# Nanobody variants against a sugar ABC transporter permease

The target is a sugar ABC transporter permease from Bacillota, possibly a single domain of it.

Target sequence: MEACTKGTVISTNRLWWLKINKKPIRTHLLDGADFPTVITVQYSVSGVNYKKRKFIGVGTSCPKEGEELSVFYLMDNPKKARIKL

Starting nanobody, numbered sequentially along the chain: EVQLLESGGGEVQPGGSLRLSCAASGFTFDDDFMSWYRQAPGKQREWVSYIFDEEFTNYAESVKGRFTISRDNAKNTLYLQMSSLRAEDTAVYYCAKYDIKRNAWRMDEAVDVWGQGTLVTVKP

Modelled complex:
């Protein structure tokens, strides 16, 4: 059974080593390249803090640090969660 | 202390199958990027596949459709199911854990910990 809480983005890490752009654009080293991001979201259930990471692919709007998101967690095991963008 | 231990390598006939395992410890396995790499004799180590969480997988073109990466988070174990094996697949296979915070420009430079490797030999 799932429940919902608010989680906060506490970090974002852009993966410069994982290029997804199929057609490189010749200019600067990073110019025209698209890279995915991993966000880390912290949420609390019954006074206990949990963290969950989510992979954000290119072409998807990436939440910023400090932004609040909905987190759906298993009531029997709150560390098992999914983050809704 | 982060540790990665591969197993499941061995000799197999062309067209055969093997499943490699990588037992992981010392980090939060559920939320991390994991990869398989391989190195054939006399060649550079090459990326084979990566997985993030349960949903995001990718494969080198040379293995796509024949290899499947998976994970069992309850056992902290990464798998590589290999089928339709060819002589070209003969290599030492390495499990790798990434550091997502690393300021690197190539995938292999972002690897935090390498396993010791397990040998796969596809006999003629």
């Amino acid at each position: 059974m799932e429940a919902c809480t608010k989680g906060t983005v506490i970090s974002t890490n852009r993966l410069w080593w994982l290029k997804i752009n199929k057609k490189p654009i010749r200019t600067h080293l990073l110019d025209g390249a698209d890279f995915p991001t991993v966000i880390t979201v912290q949420y609390s259930v019954s006074g206990v803090n949990y963290k969950k990471r989510k992979f954000i692919g290119v072409g998807t709007s990436c939440p910023k640090e400090g932004e609040e998101l909905s987190v759906f967690y298993l009531m029997d095991n709150p560390k098992k969660a999914r983050i809704k963008l | 202390e982060v540790q990665l231990l591969e197993s499941g390598g061995g000799e197999v006939q062309p067209g055969g199958s093997l499943r490699l395992s990588c037992a992981a410890s010392g980090f939060t396995f559920d939320d991390d990027f994991m990869s398989w790499y391989r190195q054939a004799p006399g060649k550079q180590r090459e990326w084979v596949s990566y997985i993030f969480d349960e949903e995001f997988t990718n494969y080198a073109e040379s293995v796509k459709g024949r290899f499947t990466i998976s994970r069992d988070n309850a056992k902290n174990t990464l798998y590589l199911q290999m089928s339709s094996l060819r002589a070209e697949d003969t290599a030492v296979y390495y499990c790798a854990k990434y550091d997502i915070k690393r300021n690197a420009w190539r995938m292999d430079e972002a690897v935090d910990v390498w396993g010791q490797g397990t040998l796969v030999t596809v006999k003629p």

All structures and binding effects here are computed estimates that only experiments could confirm.

## Around target W17 and L18

With A110F in the binder's CDR3, is predicted binding tightened or loosened?

Loosened, by the look of it. Binder A110 rests against target W17, whereas the phenylalanine variant cannot be placed reliably on the target. The ring may be hard to accommodate in this particular design, but there are no trustworthy contacts to confirm that. The starting design remains the template, the best so far and the basis for the next step.

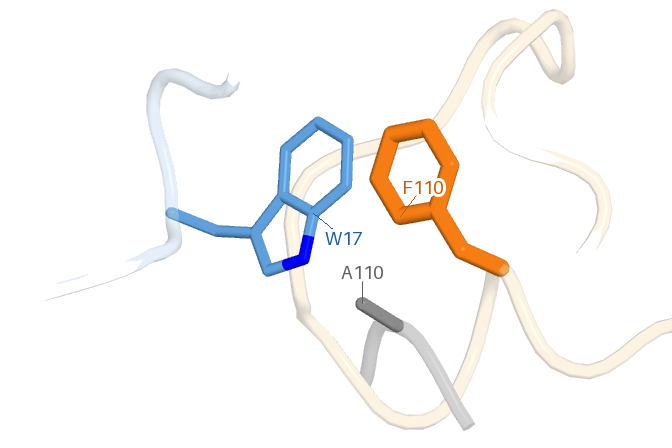
A110F beside target W17, with the old side chain gray, the new one orange and the target's residue blue. Here and below, any dashes link polar atoms that lie close in one sampled model; the text follows the consensus of the predictions, so the two can differ.

How should Y98F+R106Y rank against the template in predicted binding?

About level. Binder position 98 leans on target W17 with or without its hydroxyl, and position 106 only grazes W17 either way. The backbone at binder R102 and A104 gains hydrogen bonds to W17, while binder I100 leaves target N13 and L15, so gains and losses may cancel. Neither replacement is kept.

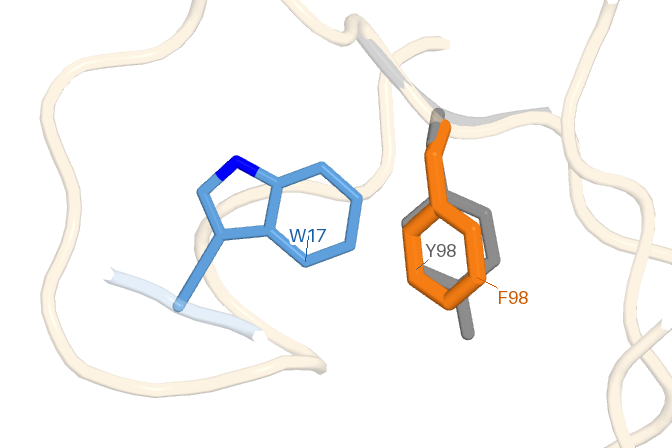
Y98F beside target W17.

True or false: is Y50F, in CDR2, expected to weaken the binder?

False; predicted binding barely shifts. Both rings lie against target L18, suggesting that this nonpolar contact depends more on the ring than on the hydroxyl. The template keeps Y50.

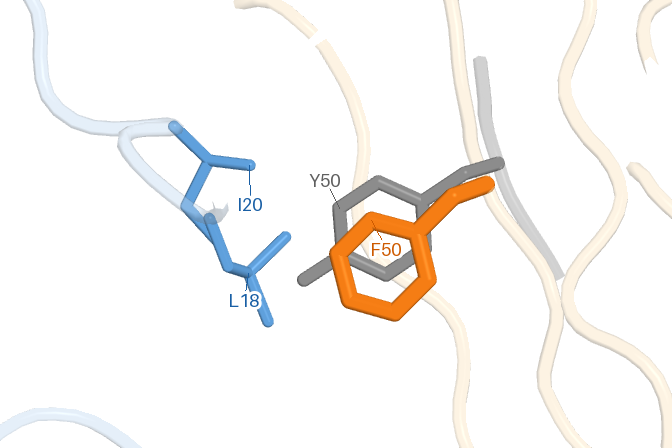
Y50F with target L18 and I20.

What binding outcome is expected from I100V, in CDR3?

Likely comparable to the template. Isoleucine reaches target N13, L15, V38 and R53, while the shorter valine retains only L15. The lost contacts carry no clear cost, perhaps because a branched, nonpolar side chain is enough here. I100 stays.

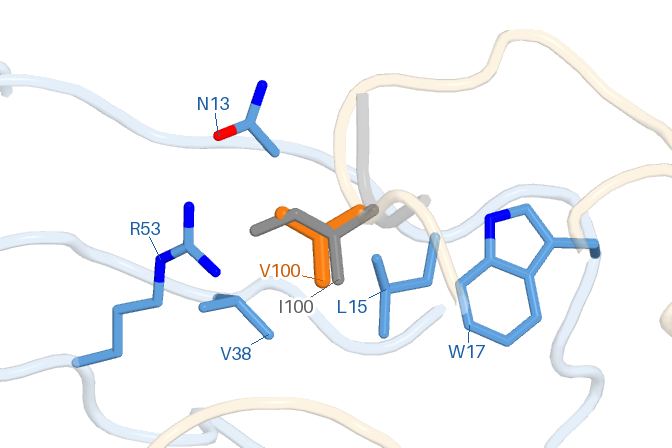
I100V among target N13, L15, W17, V38 and R53.

Does R106W+A110W tighten or loosen modelled binding?

It appears to loosen it. In the template, binder R106 skims target W17 and A110 sits against it; with both tryptophans, no dependable binding arrangement emerges. Added bulk near W17 is a possible cause, but neither replacement is tested alone. Both are dropped.

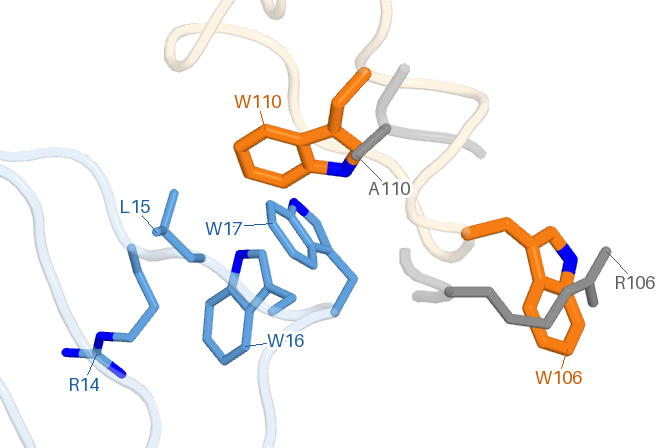
R106W+A110W with target R14, L15, W16 and W17.

## CDR1 and CDR2 along the target's K52 to F55 strand

Where should D31W rank against the template in predicted binding?

Roughly level. Binder D31 touches target K52 and R53 and forms a salt bridge with K52. Tryptophan keeps only the R53 contact, so either the charge pair contributes little or the broad ring makes up for it. D31 is retained.

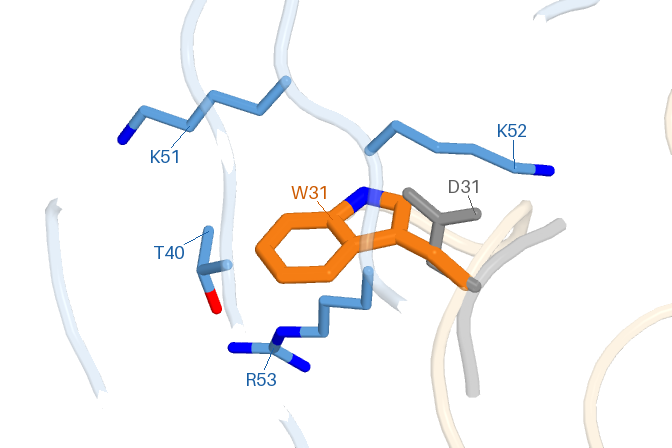
D31W with target T40, K51, K52 and R53.

True or false: does F33L weaken predicted binding?

False, the binder is predicted to become stronger. Leucine preserves the phenylalanine's contacts with target W17, L18 and F55 but gives up L15. The backbone of binder R102 gains a hydrogen bond to target W17, while binder F52 loses target R53 and binder I100 loses target N13 and L15. A smaller, more flexible nonpolar side chain may let the loops settle better, though the contacts alone do not explain the gain. F33L enters the template.

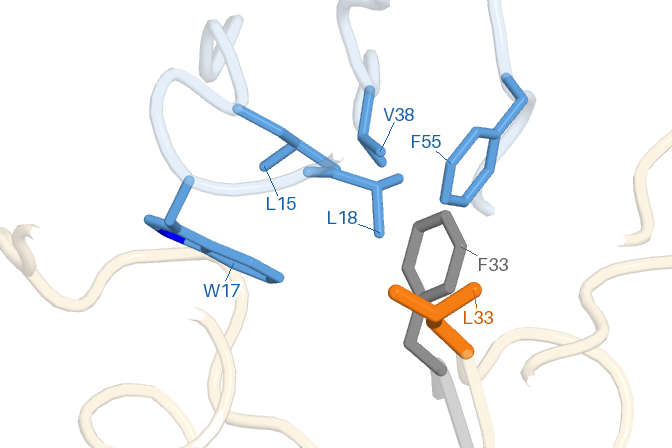
F33L among target L15, W17, L18, V38 and F55.

What is the expected effect of F56N on binding?

Likely a large improvement over the template. Binder F56 by now lies across target L18, I20, P36 and F55, whereas asparagine touches only F55. Binder F52 picks up target V38 and R53, and binder I100 regains target N13, although binder L33 loses target L18. One interpretation is that the bulky ring makes its own contacts at the expense of its neighbours' fit. F56N is carried forward.

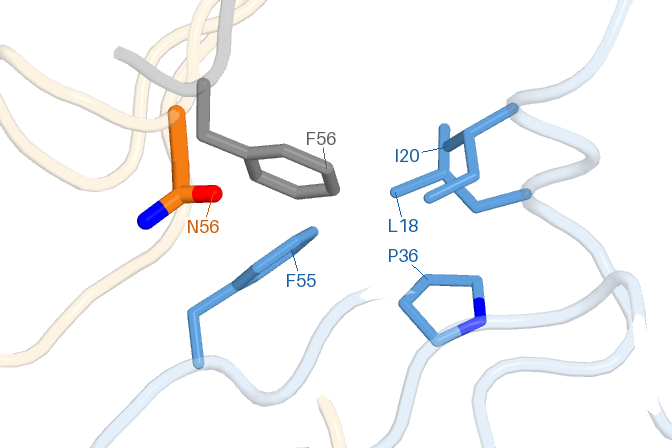
F56N with target L18, I20, P36 and F55.

## CDR3 near target N13 and R53

With I100S, is computed binding tighter or looser?

Looser, it seems. Isoleucine spans target N13, L15, V38 and R53, but serine meets only V38. Since valine is tolerated in an earlier template, the inference is that this site accepts some shortening but not a small, polar side chain. I100 stays.

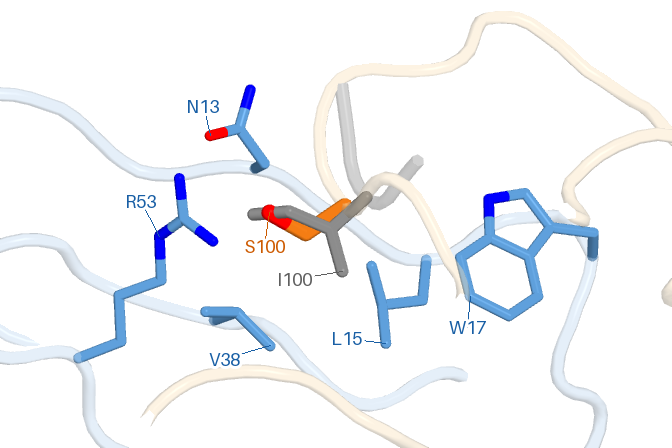
I100S among target N13, L15, W17, V38 and R53.

How does K101H rank against the template in modelled binding?

About even with it. Binder K101 only brushes target N13 and R53, while histidine forms a hydrogen bond to N13. Such a bond may bring little net benefit if it merely replaces bonds to water. The template is unchanged.

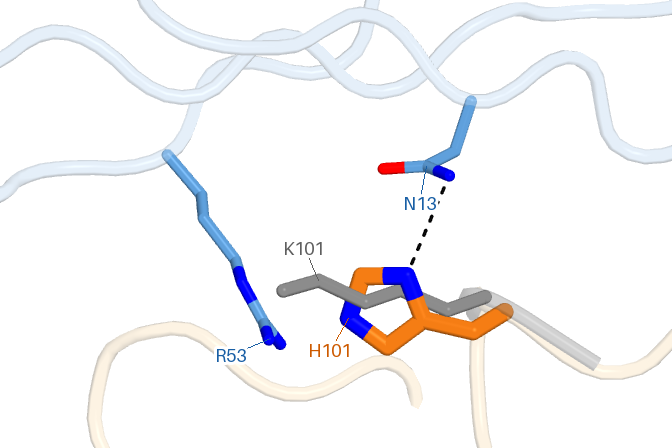
K101H beside target N13 and R53.

## The nonpolar surface of target W17, L18 and F55

True or false: is F52L+A110D predicted to make a weaker binder?

True, and by a wide margin. In the template, binder F52 covers target V38, R53, K54 and F55, and binder A110 adjoins target W17. The variant has no reliably modelled position on the target. Removing a ring and adding a charge could each do harm, and this step cannot separate them. Neither is kept.

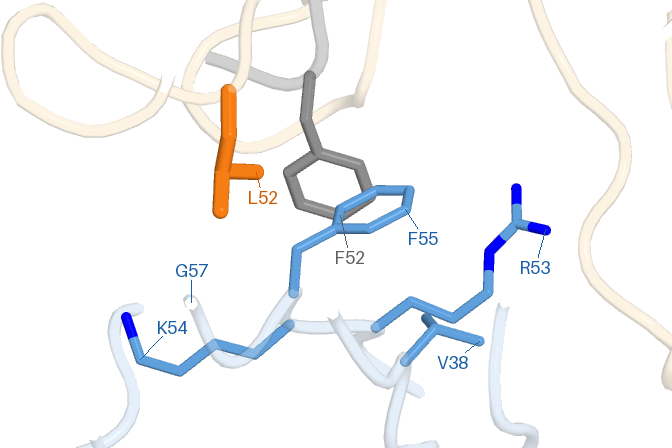
F52L with target V38, R53, K54, F55 and G57.

What binding outcome should be expected from A110D alone?

Likely severely impaired relative to the template. Aspartate trades alanine's nonpolar contact with target W17 for a hydrogen bond. Meanwhile, binder R102 loses its backbone hydrogen bond to W17, binder A104 parts from W17, and binder M107 leaves target L18. A charge here seems to unsettle CDR3, and it could account for the preceding result without F52L. The template keeps A110.

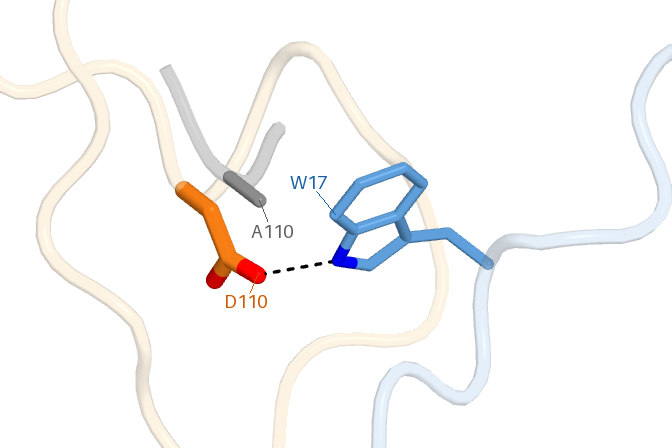
A110D beside target W17.

Does Y50D tighten or loosen predicted binding?

It loosens it, by the look of things. The tyrosine ring lies against target L18, which the short aspartate scarcely reaches. Given that phenylalanine is tolerated, the likely problem is exchanging a nonpolar surface for a charge next to leucine. Y50 remains.

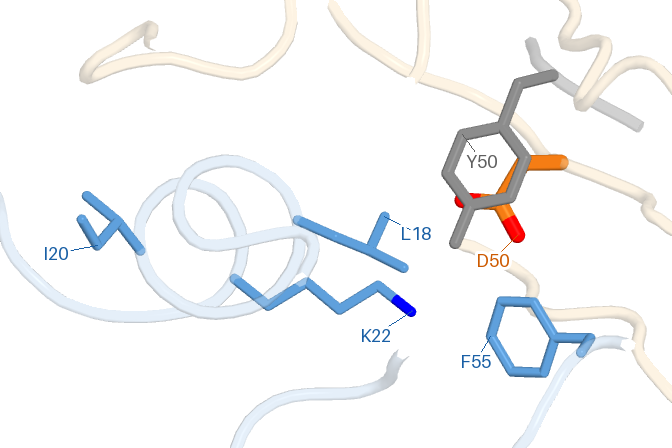
Y50D with target L18, I20, K22 and F55.

Where does F52Y rank in computed binding?

Below the template. Binder F52 contacts target V38, R53, K54 and F55, but tyrosine holds on to F55 alone. The added hydroxyl may lack room or a polar partner, displacing the ring. The replacement is discarded.

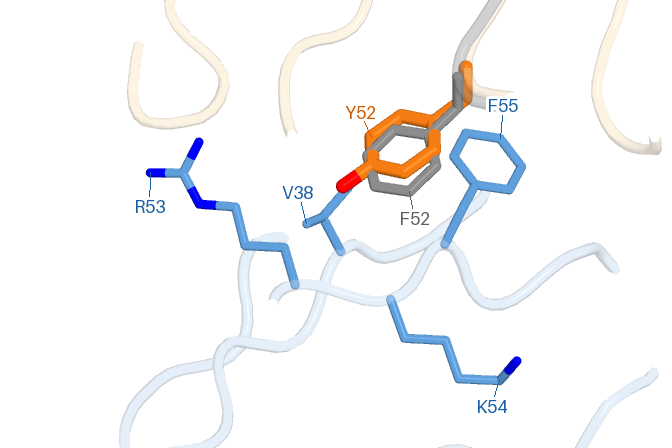
F52Y with target V38, R53, K54 and F55.

True or false: does Y98L+A104G weaken modelled binding?

True, it is predicted to weaken. Leucine at binder position 98 still meets target W17, as tyrosine does, while glycine at 104 reduces alanine's contact with W17 to a light touch on target W16 and W17. The lost aromatic ring, the lost methyl group or a floppier loop could be responsible. Neither replacement is isolated, and neither is kept.

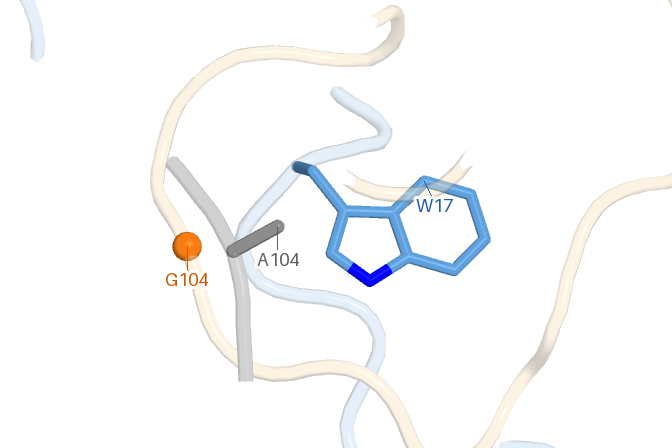
A104G beside target W17.

## The target loop around W17 and K19

What is the expected binding outcome of R106E?

Likely similar to the template. Binder R106 hardly engages target W17, whereas glutamate forms a salt bridge with target K19. The backbone of binder W105 also gains a hydrogen bond to K19, and binder L33 regains target L18. The cost of drawing charged groups away from water may offset these additions. R106 stays.

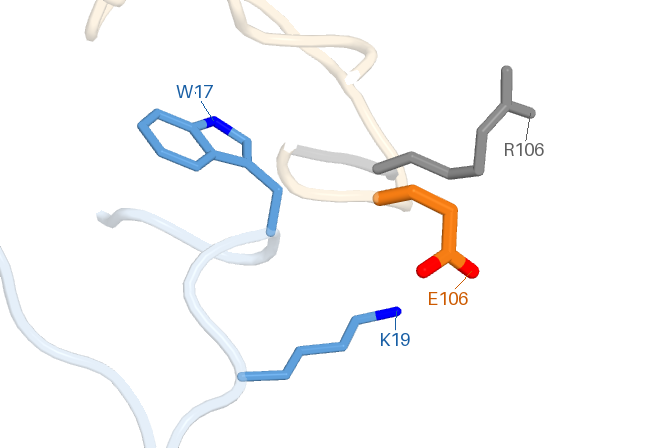
R106E with target W17 and K19.

With D32E+A110F, is predicted binding tightened or loosened?

Tightened, it appears. Binder position 32 keeps its salt bridge to target R53, and position 110 still meets target W17, now with an aromatic ring. Binder L33 gains contact with target L18, framework W47 reaches target K19, and binder N58 hydrogen bonds to the K19 backbone. Binder R102 and A104 lose their interactions with W17.

A110F alone fares worse in the starting design, so its effect may depend on F33L, F56N or D32E, or the gain may come from D32E itself. Both replacements join the template, with credit left undivided.

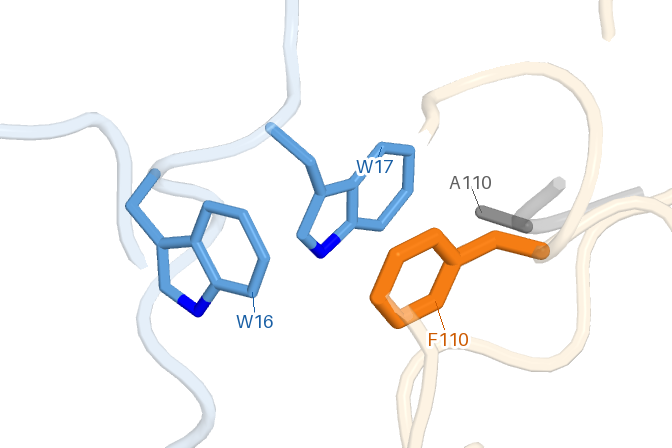
A110F with target W16 and W17.

How should Y50R rank against the template in predicted binding?

Far below it. Arginine keeps the tyrosine's contact with target L18 and adds W17, but the binder shifts on the target. Binder L33, W47 and F52 lose target L18, K19 and V38, respectively. Together with Y50D, this suggests that neither charge suits position 50. Y50 is retained.

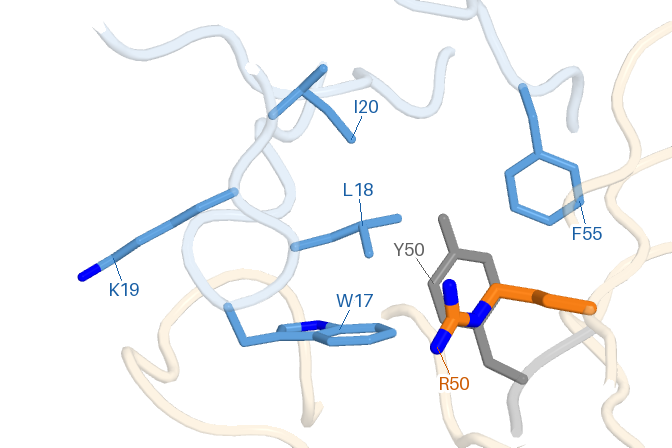
Y50R among target W17, L18, K19, I20 and F55.

## The whole interface

The best design of the series carries D32E+F33L+F56N+A110F. It is predicted to bind far better than the start, and its interface is modelled with confidence.

Its sequence: EVQLLESGGGEVQPGGSLRLSCAASGFTFDDELMSWYRQAPGKQREWVSYIFDEENTNYAESVKGRFTISRDNAKNTLYLQMSSLRAEDTAVYYCAKYDIKRNAWRMDEFVDVWGQGTLVTVKP

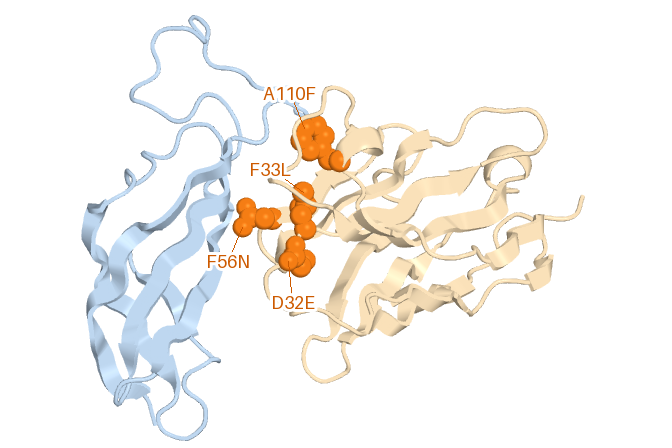
The final complex, with the target pale blue, the binder pale orange and the side chains that differ from the start as orange spheres.

The predictions favor nonpolar cover for target W17 and L18. Binder L33 and M107 touch both, Y98 and F110 meet W17, and Y50 meets L18. Leucine is preferred to phenylalanine at binder position 33, and either tyrosine or phenylalanine serves at 50. Phenylalanine at 110 is supported only alongside the other retained replacements.

Around target V38, R53 and F55, the predictions favor phenylalanine at binder position 52, a branched nonpolar residue at 100, and asparagine rather than phenylalanine at 56. Acidic binder residues D30, D31 and E32 pair with target K80, K52 and R53, respectively, although the D31 salt bridge appears replaceable.

The predictions disfavor a charge at binder position 50, aspartate at 110, tyrosine at 52, serine at 100 and the Y98L+A104G combination. New polar bonds from 101 or 106 bring no clear computed gain, suggesting that how the nonpolar side chains fit together matters more than adding contacts.